Client: The target is ferrous iron transport protein A from Proteinivoraceae.

Target sequence: MCLYNMKANCRGIIVNTPSNTLLEALGVRKGKCFLCKVKQPFGGPMVIQIDERKVAIDKTIAENIIIQELEQVKEAI

Starting minibinder: GRRVEVRVYYVSSDFPSIDDAKKKVKEIAKKYGFEFLEESEVTYIKGNKELPALFLLFKSKDEGSDVSAFVYQHGDKTYATLYEATVEDD

The two are predicted to dock like this:
């Protein structure tokens, strides 16, 4: 699924990103775990937290970031 | 499915700085009875630019909704939006 479709207060892992040096510089890259904070209304940016940093990502960019949503129930196996 | 209802309490672009816009947003949120919870500096990736921005979170009066504000600077303008979003399941 793409990042822009995540629900607020859900966690995920980044699977793939478009080529973008700003994303990499801010720690938005494959394998990173993140928390989705909020999506702004009317096609506004998606705010996520990676480590100690919050990043707002434009809709068009967030639609091209592929993520896997984390489910806590599966952790124990 | 899922639906989101949105109410906008404040929109402006007339601030010289993020700090001025933040103060006004907090004042307006207080007038509506929204309790301040969190303030975070945010880097906003907009197209091929990175912009300074601020995310604010407030406690809503109603259960099941989030009140937040997003403040960012682009060019010589600072934009601020205070809104409430409610998520409802089908």

Consultant: Every structure and binding effect discussed here is predicted by computation, not measured.

Client: The first mutant changes binder Ile45 to Leu. What happens?

Consultant: Ile45, on strand 2, touches target Leu22, Leu23, Leu26 and Val55, and pairs its backbone with target Ala56 and Asp58. The mutant ranks about the same, so the parent sequence stays. Leucine keeps all but the Val55 contact, suggesting that either side chain suits this hydrophobic patch.

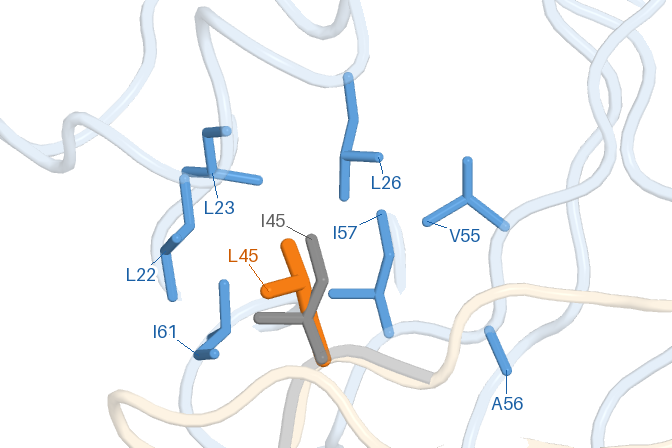
Ile45 to Leu near target Leu22, Leu23 and Leu26, with the old side chain gray, the new orange and the target blue. These views use one predicted model apiece and draw its polar contacts as dashes; the text follows the consensus of the predictions, so the two can differ.

Client: What about Phe55 to Leu?

Consultant: Binder Phe55, on strand 3, rests against target Val38. Predicted affinity is higher, and this becomes the parent sequence. Leucine keeps that contact, perhaps fitting more comfortably than the ring.

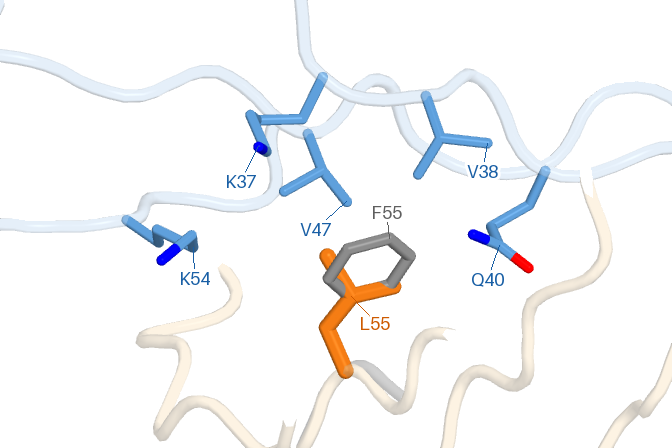
Phe55 to Leu beside target Val38 and Val47.

Client: Gly47 to Ala with Leu57 to Tyr?

Consultant: The binder's loop residue Gly47 hydrogen-bonds through its backbone to target Asp58; Leu57 has no steady contact. This mutant ranks lower. Ala47 loses that bond, both new residues only graze the target, and binder Glu38 loses its salt bridge to target Lys54. The loop may need glycine's flexibility, though either replacement could be responsible.

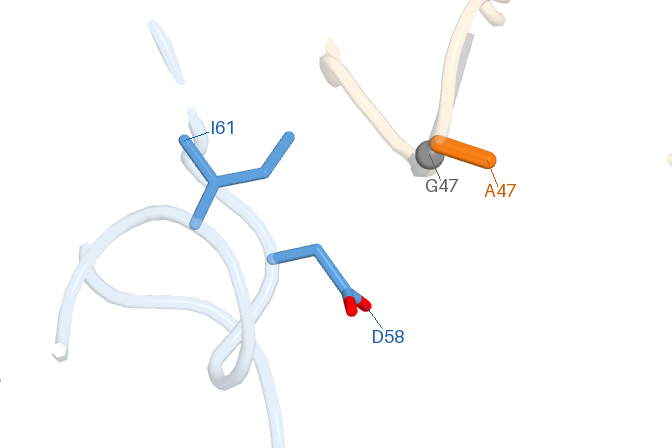
Gly47 to Ala near target Asp58 and Ile61.

Client: Val8 to Pro, Tyr44 to Leu and Lys46 to Ile?

Consultant: Val8 touches target Phe42, Tyr44 lies against target Pro45, Ala56 and Asp58, and Lys46 brushes that aspartate. The modelled interaction gets much weaker. Pro8 keeps its contact and Ile46 takes over Asp58 from position 44, but binder Val42 and Ile45 lose some packing. Proline may distort strand 1, or the tyrosine ring may be missed.

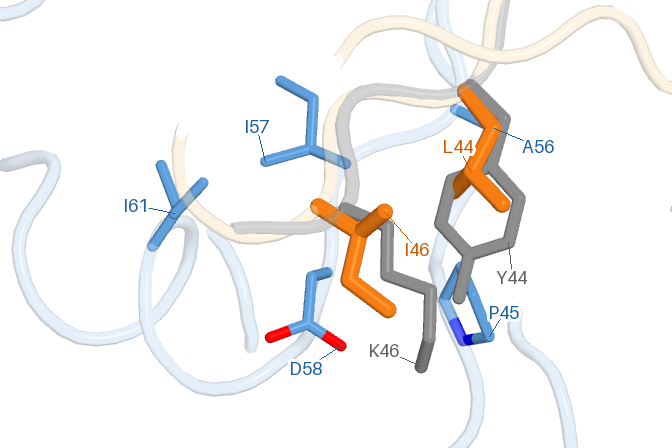
Tyr44 to Leu and Lys46 to Ile near target Pro45, Ala56 and Asp58.

Client: Glu38 to Tyr, Tyr44 to Lys and Lys46 to Gln?

Consultant: Glu38 forms a salt bridge with target Lys54; the other two sit as just described. This mutant ranks far lower. It has no reliable bound arrangement, plausibly because a charge pair and aromatic packing disappear together.

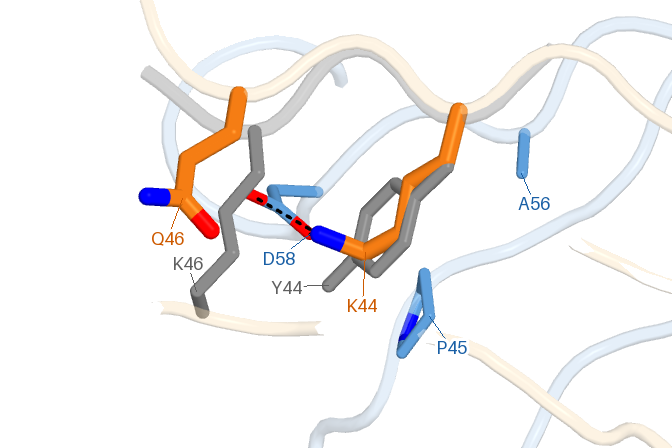
Tyr44 to Lys and Lys46 to Gln near target Pro45, Ala56 and Asp58.

Client: Glu38 to Ser, Lys49 to Tyr and Leu55 to Ile?

Consultant: The old residues meet target Lys54, Leu22 (faintly) and Val38, respectively. The combination is expected to hurt. Ser38 loses contact, Tyr49 stays marginal and Ile55 shifts to target Val47. The missing salt bridge is a likely contributor.

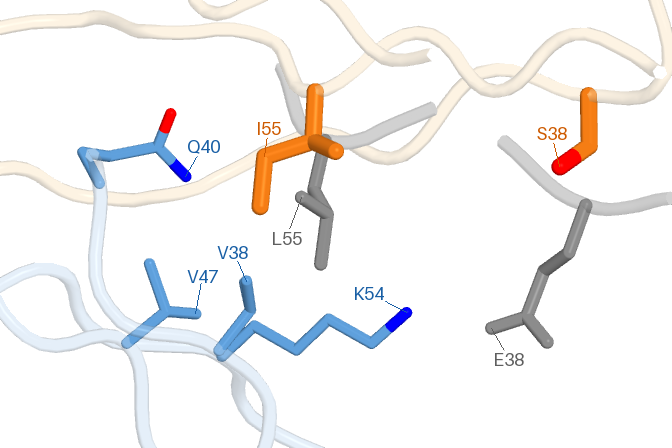
Leu55 to Ile and Glu38 to Ser near target Val38, Val47 and Lys54.

Client: Lys24 to Ala?

Consultant: Lys24, on the binder's helix, has no lasting target contact. Predicted affinity is essentially unchanged, and the parent sequence stays. Alanine makes none either, which probably explains it.

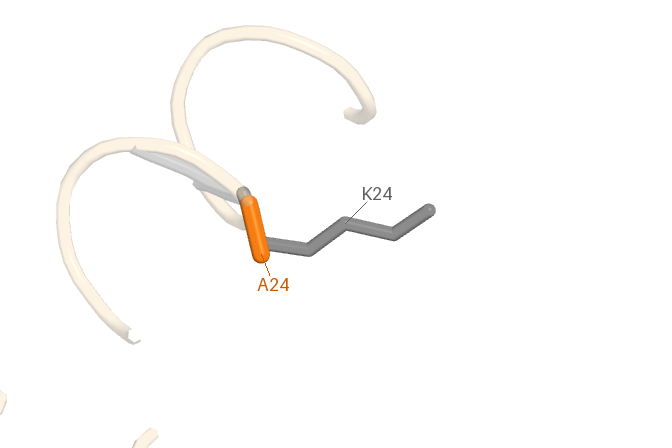
Lys24 to Ala, with no target residue close enough to draw.

Client: Arg2 to Lys, Val11 to Ile and Glu50 to Ala?

Consultant: In the parent sequence, only Glu50 has a steady partner, target Leu22. The mutant ranks about level and is not kept. Ala50 still touches that leucine, suggesting the acid is dispensable. Lys2 grazes target Lys7, and binder Gly47 switches its hydrogen bond from target Asp58 to Asn20.

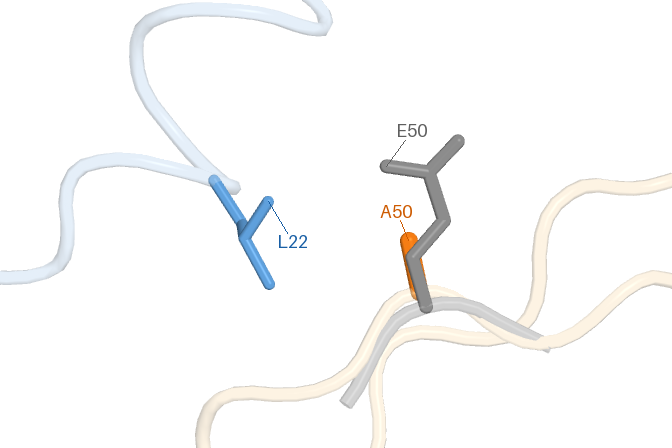
Glu50 to Ala beside target Leu22.

Client: Ile45 to Leu, Glu50 to Pro and Leu55 to Phe?

Consultant: Ile45 and Glu50 touch the target's leucine patch, and Leu55 touches target Val38. Predicted affinity is lower. Those contacts survive, but binder Val42 loses some packing and Thr43 loses its backbone bond to target Lys54. Restoring phenylalanine undoes an earlier gain, and proline may strain strand 3.

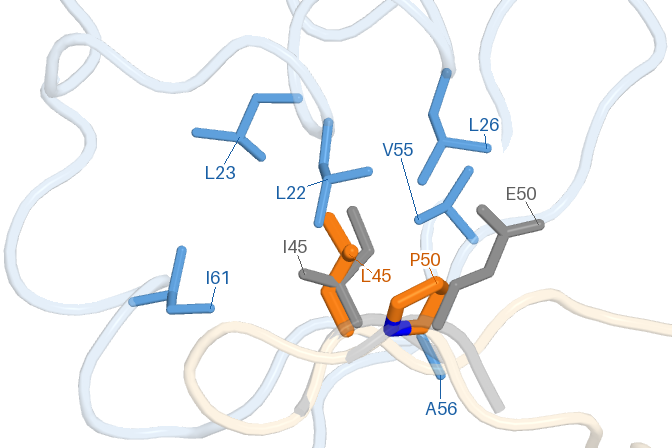
Ile45 to Leu and Glu50 to Pro near target Leu22, Leu23 and Leu26.

Client: Glu50 to Ile, Phe70 to His and Tyr83 to His?

Consultant: Glu50 touches target Leu22, and Phe70 covers target Gln40, Pro45, Val47 and Ala56. Tyr83 lies against target Val38, Gln40 and Pro41, hydrogen-bonding to Gln40 and the Lys39 backbone. The modelled interaction gets far weaker. No dependable placement emerges; the smaller, polar histidines probably cannot supply the same packing.

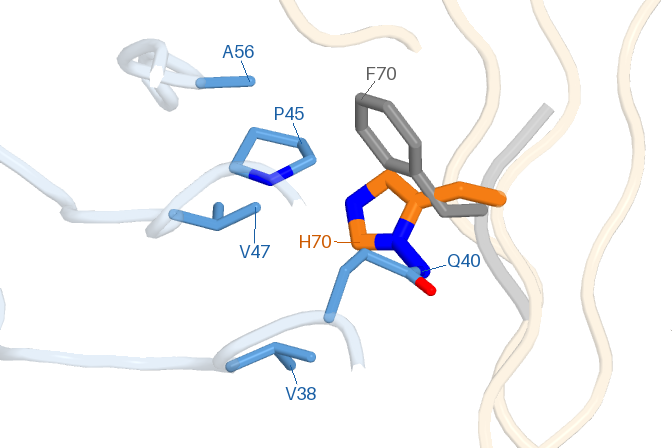
Phe70 to His near target Gln40, Pro45, Val47 and Ala56.

Client: Glu38 to Tyr, Glu41 to Lys and Ile45 to Met?

Consultant: Glu38 pairs with target Lys54, Glu41 brushes it, and Ile45 occupies the leucine patch. This mutant ranks lower. Tyr38 and Lys41 only skim the target, while Met45 keeps the leucines but loses its backbone bond to target Asp58. Losing that bond and the salt bridge may explain the drop.

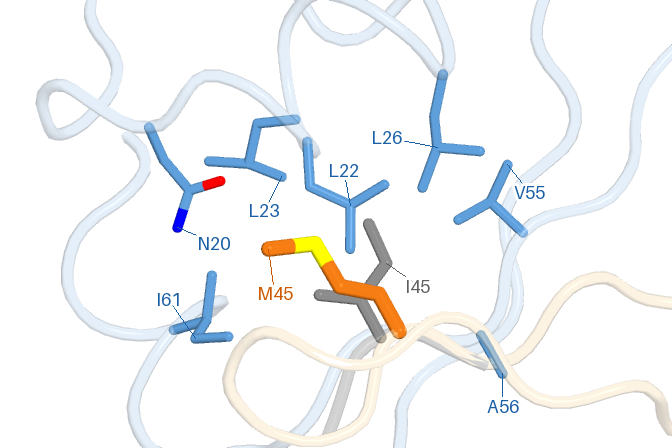
Ile45 to Met near target Leu22, Leu23, Leu26 and Ile61.

Client: Glu35 to Arg, Thr81 to Ser and Glu88 to Tyr?

Consultant: Thr81 grazes target Pro41; neither glutamate has a steady contact. Together the replacements are expected to help, and all enter the parent sequence. Ser81 brushes target Gln40, while the others remain unengaged. Binder Glu38 gains a salt bridge to target Lys37 and Arg2 meets target Lys7, though Tyr83 loses its bond to target Gln40. The benefit may be indirect, with no clear source.

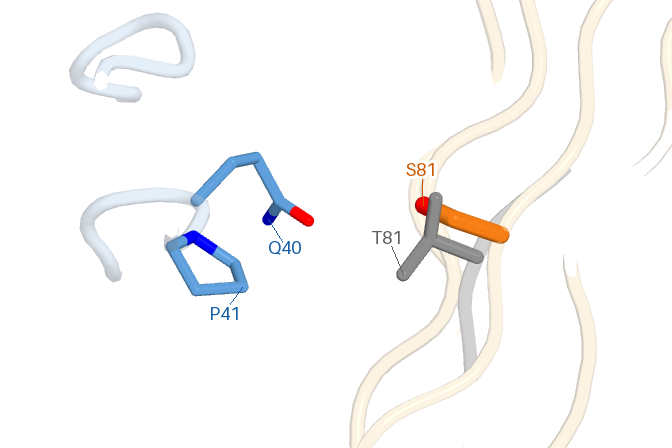
Thr81 to Ser beside target Gln40 and Pro41.

Client: Lys46 to Arg with Glu50 to Leu?

Consultant: Lys46 skims target Asp58, and Glu50 rests on target Leu22. The mutant ranks higher and becomes the parent sequence. Both contacts persist, although binder Ile45 no longer reaches that leucine. Leu50 plausibly suits a hydrophobic neighbour better than an acid does, but Arg46 may contribute too.

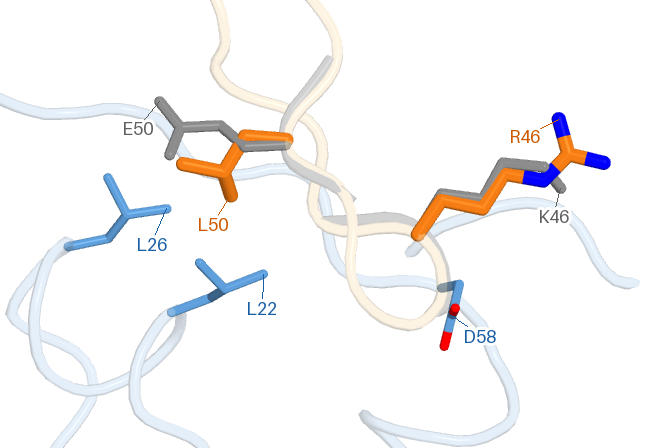
Glu50 to Leu and Lys46 to Arg near target Leu22, Leu26 and Asp58.

Client: Ile45 to Leu with Ser68 to His?

Consultant: Ile45 now touches target Leu23, Leu26 and Val55; Ser68, on strand 4, hydrogen-bonds to target Gln40. The modelled interaction gets weaker. His68 trades that bond for contact with target Val38, and Leu45 loses its backbone bond to target Asp58. Since Leu45 alone is neutral in the starting design, histidine is the likelier cause.

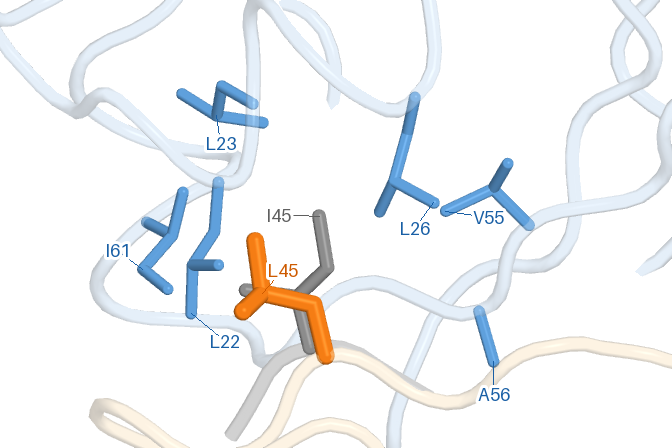
Ile45 to Leu near target Leu23, Leu26 and Val55.

Client: Ile45 to Leu and Ser68 to His, plus Phe70 to Leu?

Consultant: The first two start as before, and Phe70 covers target Gln40, Pro45 and Ala56. Predicted affinity is lower than for the parent sequence. The same bonds vanish, as does the one from binder Ser40 to target Lys54. Leu70 reaches only Gln40, suggesting it is too small for that surface.

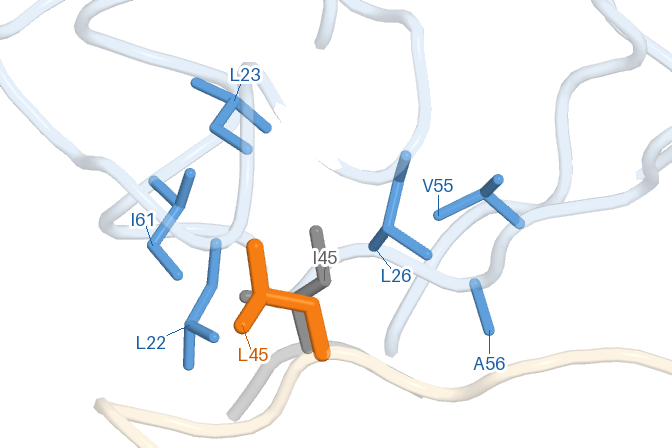
Ile45 to Leu near target Leu22, Ala56 and Ile61.

Client: Ile45 to Leu with Asp89 to Asn?

Consultant: Ile45 sits in the leucine patch, and Asp89 has no regular partner. The ranking hardly moves, so the parent sequence stays. Asn89 remains unengaged, and Leu45 keeps its backbone pairing, again suggesting that leucine is tolerated here.

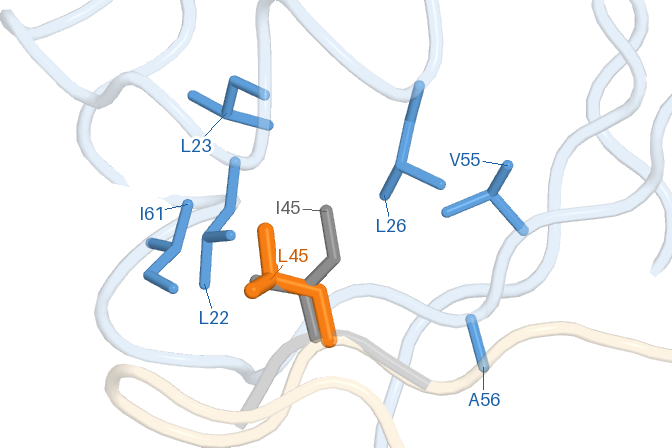
Ile45 to Leu near target Leu22, Leu23 and Leu26.

Client: Which design ranks highest overall?

Consultant: It carries Glu35 to Arg, Lys46 to Arg, Glu50 to Leu, Phe55 to Leu, Thr81 to Ser and Glu88 to Tyr. It ranks far higher than the start, with a confidently predicted interface.

Final sequence: GRRVEVRVYYVSSDFPSIDDAKKKVKEIAKKYGFRFLEESEVTYIRGNKLLPALLLLFKSKDEGSDVSAFVYQHGDKTYASLYEATVYDD

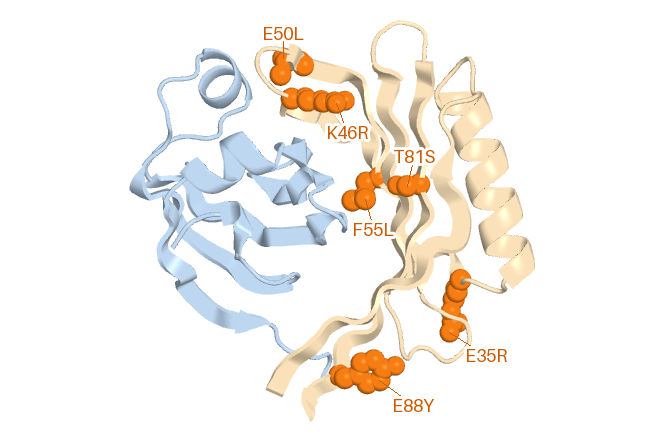
The final complex, with the target pale blue, the binder pale orange and side chains that differ from the start as orange spheres.

Client: What does this target want from a binder?

Consultant: The predictions favor a strand whose backbone, at binder Thr43 and Ile45, pairs with target Lys54, Ala56 and Asp58. For the target's helical leucines, they favor isoleucine or leucine at binder position 45 and probably leucine at 50. Against target Val38, leucine at 55 is preferred to phenylalanine.

Binder Tyr44, Phe70 and Tyr83 supply aromatic packing around target Pro45 and Pro41, while binder Val6 and Val8 cover target Phe42. The favored polar contacts are Glu38 with target Lys37 and Lys54, Ser68 with target Gln40, and the Gly47 backbone with target Asp58.

The predictions argue against putting proline in the strands, removing the acid at 38, enlarging Gly47 or Ser68, or exchanging those aromatics for smaller or charged residues, although each warning rests on combined replacements.